Designing a helical minibinder against Pyrfu_0569

The surface covered by our binder consisted of an exposed strand edge, the loops nearby and an adjoining helix. It belonged to the UPF0235 protein Pyrfu_0569 from Pyrolobus fumarii, and it offered backbone groups for hydrogen bonding alongside small nonpolar and charged side chains.

The target sequence was: MSMEEKIRSILEKHVYDGPGYVDIIVYVKPEQRESKLVLEGDDLVFHTVEPDVAGRPNADLVRYLAQLLNIPTSRVEVVYGTRDTTKRVRIYEVDRDTVIEALVKVLASSEESS

The starting binder, 70 residues forming two helices, was: NETENERIIRRLYRRIRPLRRIHRYLHQRHLRAIEAEDDEEAERLNIRHSRLDHILMRLDAEYERRRAAQ

Predicted starting complex, target first:
């Protein structure tokens, strides 16, 4: 199984369709050296440089995903887990394949840099 | 005629939709407060939409449970 096939397999447990949106389940780690998405075991993890103050990690996550998908931040919302480490993020007006492909690309790049 | 369960589902949906709109509005305001480096406003908004998040989580769970039981 290729690295991309392995990443897609893991993402099946973290990416969900809804009417007019796609949800992503992500764990957030604050105060990291770099803001990026990585896989840690079977978990999708967002490292953020931001301290866990005033919801700064959520804002960084929203901006990161909006930039990754080339969409406005108004289409990205933390719908559950606003103050929890595990968050459910909703991305409006995007199809699942677009989200999956963007995630595979960035996660494959992260794995090769390690 | 609509069953009692269907009536409850409709009432839940009617509650959830406007609360989701408010949550999304507060979320956008929070992002703007962060951009403006207004940490006091960002914290106030973070608390407000977090409380609404808990309300919505409970309502969404009940809605889905009743939908699945049909």
């Amino acid at each position: 199984m290729s690295m991309e096939e392995k990443i897609r397999s893991i993402l099946e447990k973290h990416v969900y369709d809804g009417p007019g949106y796609v949800d992503i389940i992500v764990y957030v780690k604050p105060e990291q050296r770099e803001s990026k998405l990585v896989l840690e075991g079977d978990d999708l993890v967002f490292h953020t440089v931001e301290p866990d103050v005033a919801g700064r990690p959520n804002a960084d996550l929203v901006r990161y995903l909006a930039q990754l998908l080339n969409i406005p931040t108004s289409r990205v919302e933390v719908v559950y887990g606003t103050r929890d480490t595990t968050k459910r993020v909703r991305i409006y007006e995007v199809d699942r394949d677009t989200v999956i492909e963007a995630l595979v690309k960035v996660l494959a790049s992260s794995e090769e840099s390690s | 005629n609509e069953t009692e369960n269907e009536r409850i589902i409709r009432r839940l949906y009617r509650r959830i939709r406007p609360l989701r709109r408010i949550h999304r509005y507060l979320h956008q305001r929070h992002l703007r407060a962060i951009e403006a480096e207004d940490d006091e406003e960002a914290e106030r908004l973070n608390i407000r939409h977090s409380r609404l998040d808990h309300i919505l989580m409970r309502l969404d769970a009940e809605y889905e449970r009743r939908r699945a039981a049909q």

Every structure and binding outcome here was computed, and nothing was measured. Each design added substitutions to the best binder so far, which I will call the template.

We began with H30F/D53N, which seemed to hurt predicted binding. On the binder's first helix, His30 had hydrogen bonded to the backbone of target Ala54, whereas phenylalanine lay against target Gly55, Asn58 and Ala59. On the second helix, replacing Asp53 with asparagine traded hydrogen bonds to target Thr82 for one to the Val79 backbone. Either change could have been responsible, and neither was kept.

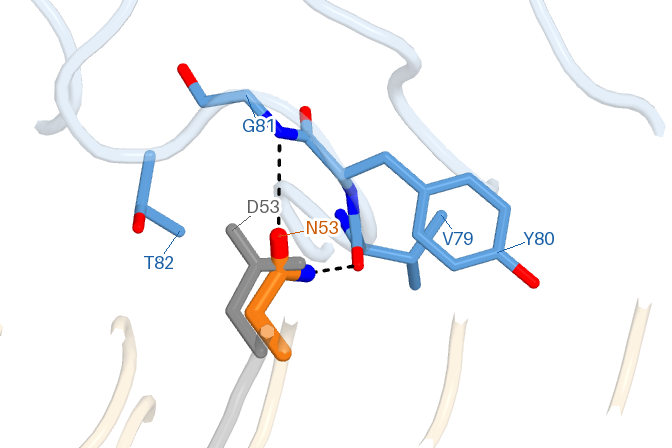
D53N beside target Val79, Tyr80, Gly81 and Thr82, with the old side chain gray, the new one orange and target residues blue. Only one of the repeated predictions is pictured each time, with dashes for its possible hydrogen bonds; the text counts only contacts that most of the models share.

The R24Y/A42Y design was expected to bind far less tightly than the template. Binder Tyr24 kept the arginine's partners, target Ser74, Glu77 and Tyr92, while binder Tyr42 reached the target's Ala54 and Gly55. Elsewhere, however, binder Arg20 lost its salt bridge to target Glu77 and binder His27 left target Val62. The bulky rings may have shifted the way the helices sat.

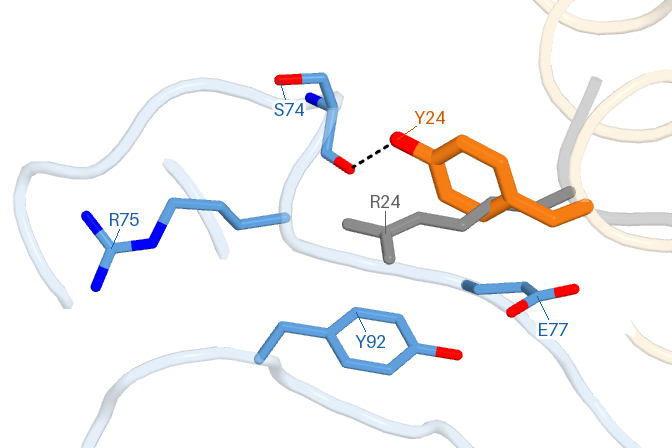
R24Y with target Ser74, Glu77 and Tyr92.

For R20Q/S50D, predicted affinity was lower than the template's. Glutamine at binder position 20 gave up the salt bridge to target Glu77 and the packing on Val79. Aspartate at position 50 rested on target Thr82 and Arg83, as serine had, without forming a salt bridge. The lost charge pair was one plausible cost, though it was not tested alone.

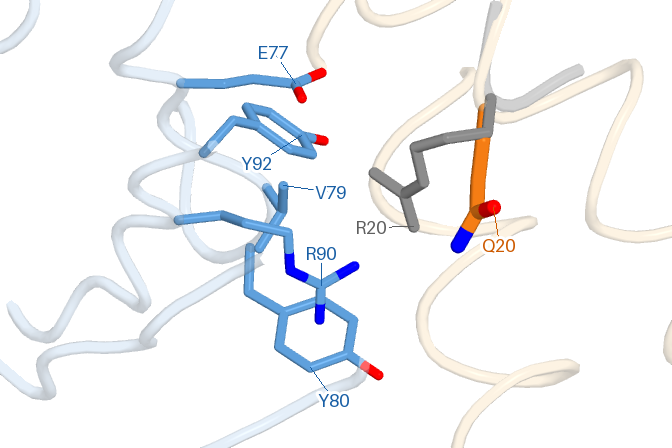
R20Q near target Glu77, Val79 and Arg90.

Introducing Q28E was predicted to leave binding intact. Binder Gln28 had leaned on target Ser74, and glutamate only grazed it, which suggested that this contact contributed little. The template stayed as it was.

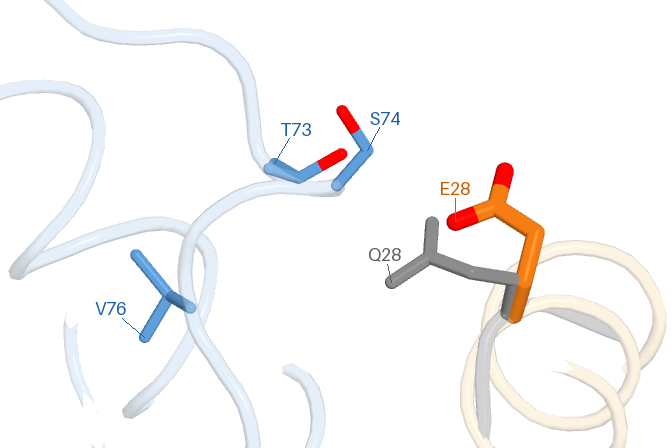
Q28E beside target Thr73, Ser74 and Val76.

Against the target, the modelled H30V design performed far worse than the template. The short, branched valine lost the histidine's hydrogen bond to target Ala54 and its contact with Gly55. Along the same binder helix, Arg20, His23 and His27 also lost contacts. Position 30 apparently needed more reach than valine offered, and valine's poor fit to helices may have added to the cost.

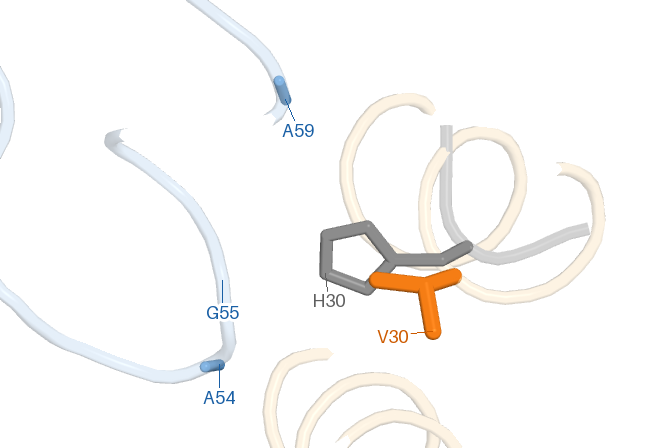
H30V with target Ala54, Gly55 and Ala59.

Next, E43V/D60F seemed to hurt predicted binding badly. Binder Glu43 had touched target Ala54, and binder Asp60 had hydrogen bonded to target Tyr80, something phenylalanine could not do. This design could not be placed reliably on the target, so there were no new contacts to explain the result.

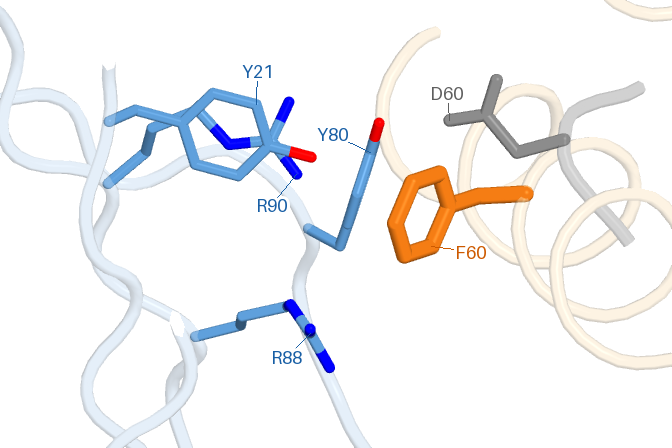
D60F near target Tyr21, Tyr80, Arg88 and Arg90.

The H30F/R51D design was expected to bind more tightly than the template, and it took over that role. Binder Phe30 again covered target Gly55, Asn58 and Ala59, where small residues left room for a flat ring. Binder His49 gained a hydrogen bond to the backbone of target Val78, although binder Arg20 lost its salt bridge. Position 51 made no lasting contact before or after. Since H30F had also appeared in the first design, its partner evidently mattered: D53N may have hurt, R51D may have helped indirectly, or both.

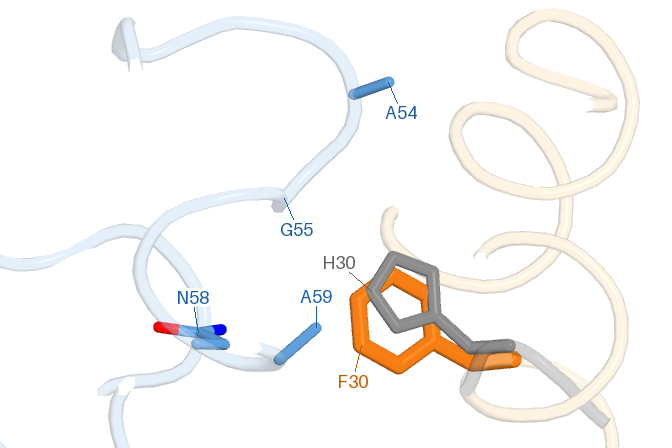
H30F with target Ala54, Gly55, Asn58 and Ala59.

For R24T, computed affinity was similar to that of the new template. Binder Arg24 had spanned target Ser74, Glu77 and Tyr92. Threonine engaged only Glu77, through packing and a hydrogen bond, and that appeared to suffice. With no gain, the arginine stayed.

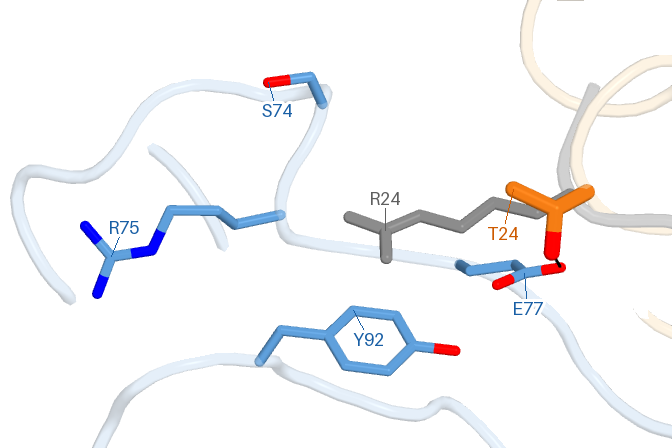
R24T beside target Ser74, Glu77 and Tyr92.

Introducing R20V/E43M lowered predicted binding. In this template, binder Arg20 hydrogen bonded to target Tyr80, and valine found no consistent partner. Binder Asp60 lost its own bond to that tyrosine too. Methionine at position 43 touched target Ala54 as glutamate had. Weaker polar contact around the tyrosine may have explained the decline, but removing the glutamate's charge could also have contributed.

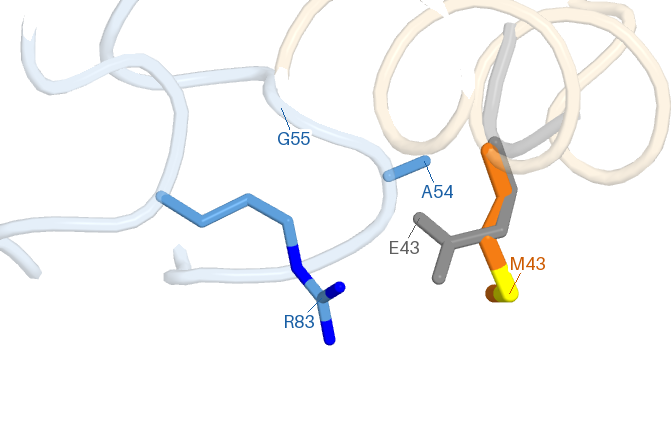
E43M near target Ala54, Gly55 and Arg83.

In the predictions, R24Q performed on par with the template and was not retained. Glutamine gave up the arginine's hydrogen bond to target Ser74, but still lay against Glu77 and bonded to Tyr92. Together with threonine, it suggested that binder position 24 did not need a positive charge.

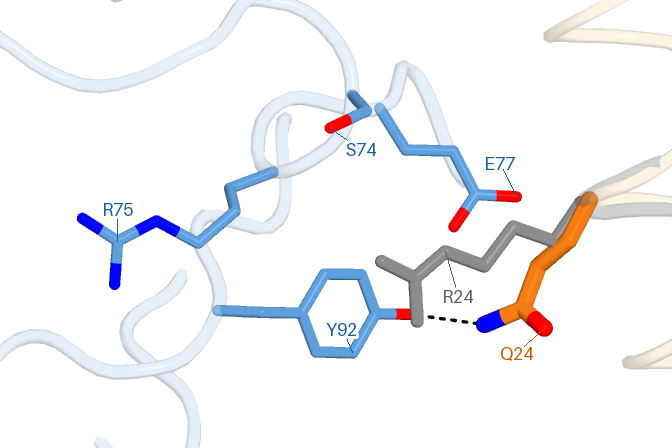
R24Q with target Ser74, Glu77 and Tyr92.

The H27N/I47L pair seemed to do great harm to modelled binding. Binder His27 had packed along the target strand and hydrogen bonded to its backbone at Val78. Asparagine bonded to target Val76 instead, and binder His49 lost its hold on Val78 as well. Leucine at position 47 made closer contact with target Arg83 than isoleucine had. The disturbed strand contacts looked the likelier cause, although the pair was never separated.

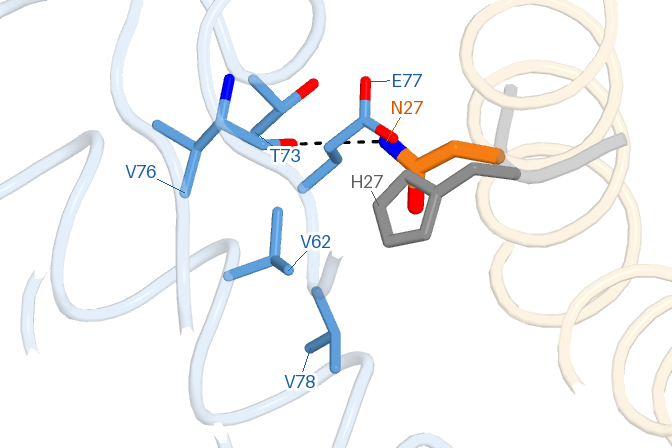
H27N beside target Val76, Glu77 and Val78.

The I34T design was expected to bind about as well as the template. Binder Ile34 had rested on Arg56 and Ala59 of the target helix. Threonine kept the alanine contact and hydrogen bonded to target Arg63, perhaps an even exchange of packing for polar contact. Isoleucine remained in the template.

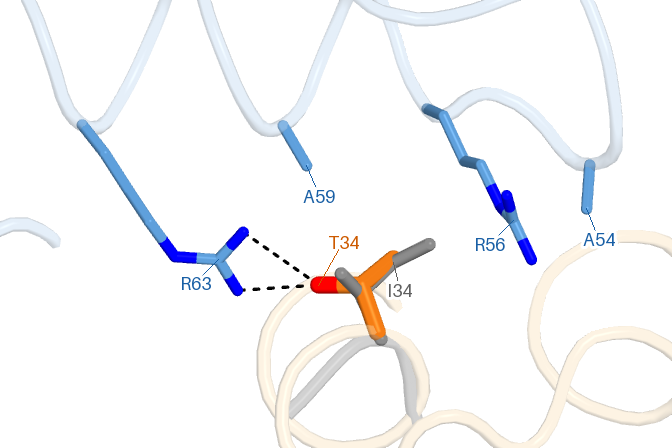
I34T with target Arg56, Ala59 and Arg63.

For D53G/M57K, predicted affinity was higher, and both substitutions were carried forward. Glycine surrendered the hydrogen bonds from binder Asp53 to target Gly81 and Thr82, while lysine lay against target Tyr80 as methionine had. The contacts alone did not explain the gain. Possibly the aspartate had paid more to shed its water than its bonds returned, or lysine better suited a partly exposed site.

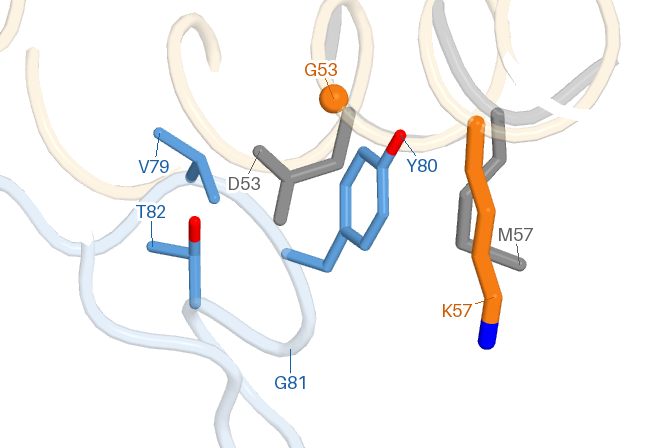
D53G/M57K beside target Val79, Tyr80, Gly81 and Thr82.

Introducing H49K/K57M sharply lowered predicted binding. Binder His49 had hydrogen bonded to target Thr82 and the Val78 backbone, whereas lysine scarcely reached the threonine. Binder His27 also moved its hydrogen bond from target Val78 to Val76, echoing the H27N/I47L design. The restored methionine still contacted target Tyr80, but that reversal may have shared the blame.

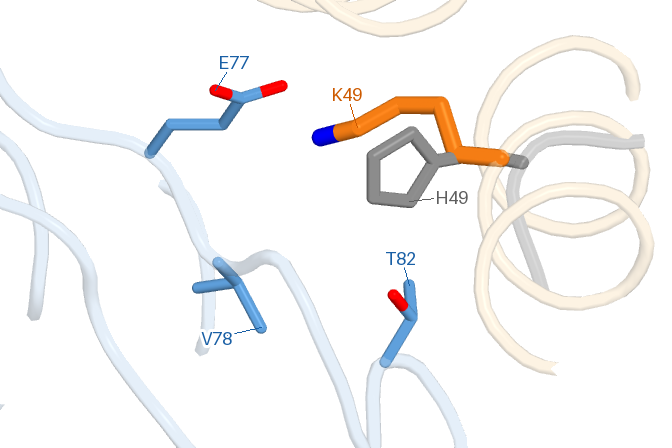
H49K near target Glu77, Val78 and Thr82.

Against the target, H49L was predicted to perform better, and it became the template. Leucine also gave up the histidine's hydrogen bonds and only brushed target Thr82, so their loss alone was unlikely to explain the previous result. Meanwhile, binder His23 and Arg24 gained contacts with target Glu77, and binder Leu31 reached target Thr73. A neutral residue that favors helices may have let the first helix settle more closely.

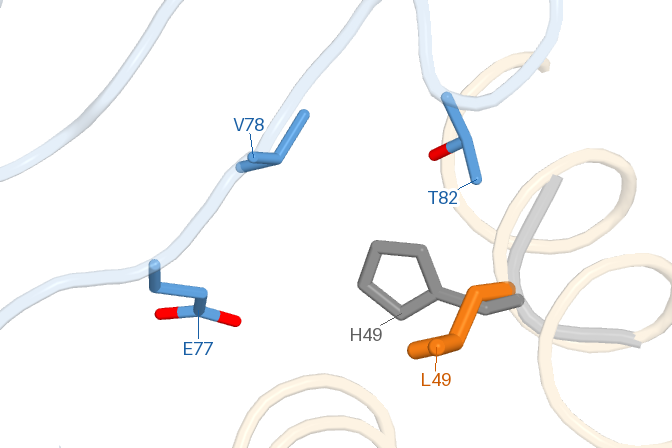
H49L near target Glu77, Val78 and Thr82.

L56V seemed not to matter for predicted binding and was left out. Valine sat against target Tyr80, which the leucine had hardly touched. Binder Asp60 lost its contacts with that tyrosine while binder Arg20 gained a hydrogen bond to it, so the changes may have cancelled.

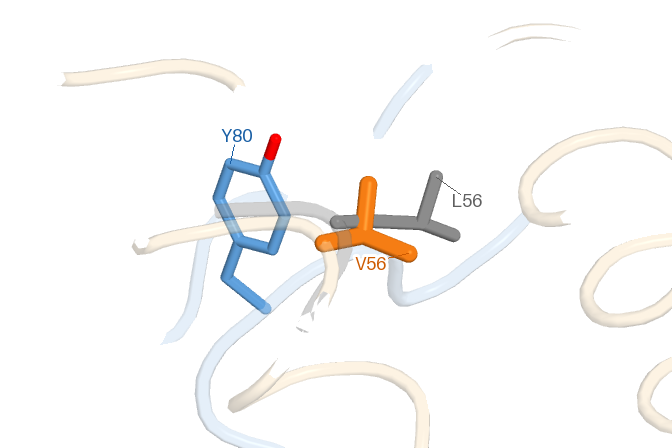
L56V beside target Tyr80.

The H23Y design was expected to bind less tightly than the template. Tyrosine formed hydrogen bonds to the backbone of target Val78 and Val79, but lost the histidine's bond to Glu77. The contacts that binder Arg24 and Leu31 had gained with H49L also disappeared. The larger ring may have made its local gains at the expense of the rest of the helix.

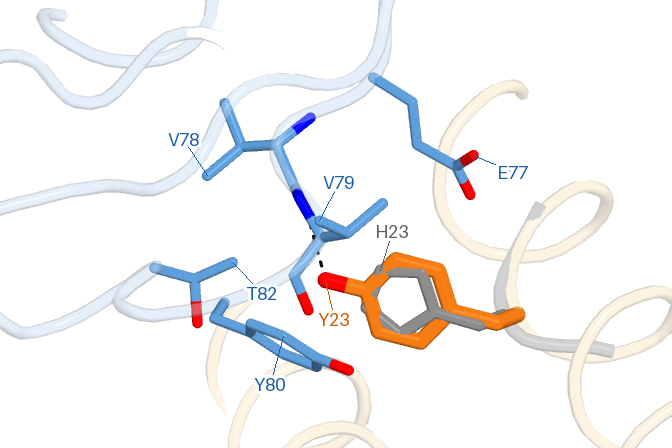
H23Y with target Glu77, Val78 and Val79.

The best design overall therefore carried H30F/H49L/R51D/D53G/M57K. Its interface was modelled with confidence, and it was predicted to bind far better than the starting binder.

Its sequence was: NETENERIIRRLYRRIRPLRRIHRYLHQRFLRAIEAEDDEEAERLNIRLSDLGHILKRLDAEYERRRAAQ

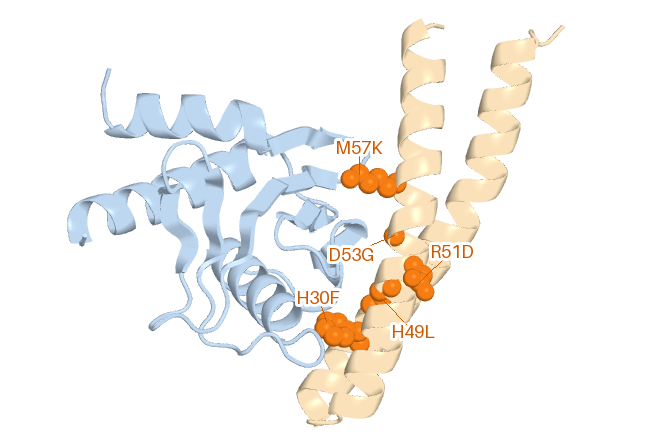
The final complex, with the target pale blue, the binder pale orange and the side chains that differ from the start as orange spheres.

So what did this target want? On the binder's first helix, the predictions favored histidines at 23 and 27, hydrogen bonding to target Glu77 and the Val78 backbone respectively. They favored a design with an aromatic ring at 30, joined by Leu31 and Ile34, over the target helix around Ala59. Binder positions 24, 28 and 34 tolerated the polar replacements tried.

On the second helix, the favored design had acids at 39 and 43 pairing with target Arg56 and Arg83, and Lys57 and Asp60 engaging target Tyr80. It also had aspartate at 51, glycine at 53 and nonpolar leucine at 49, the last being the only gain traced to a single substitution.

The predictions argued directly against valine at binder position 30 and tyrosine at 23. From paired substitutions, and so less firmly, they discouraged asparagine at 27 or 53, lysine at 49, tyrosines at 24 and 42, nonpolar residues at 43 and 60, and replacing Arg20. Above all, they appeared to favor keeping the first helix well seated along the target strand over adding hydrogen bonds at any one position.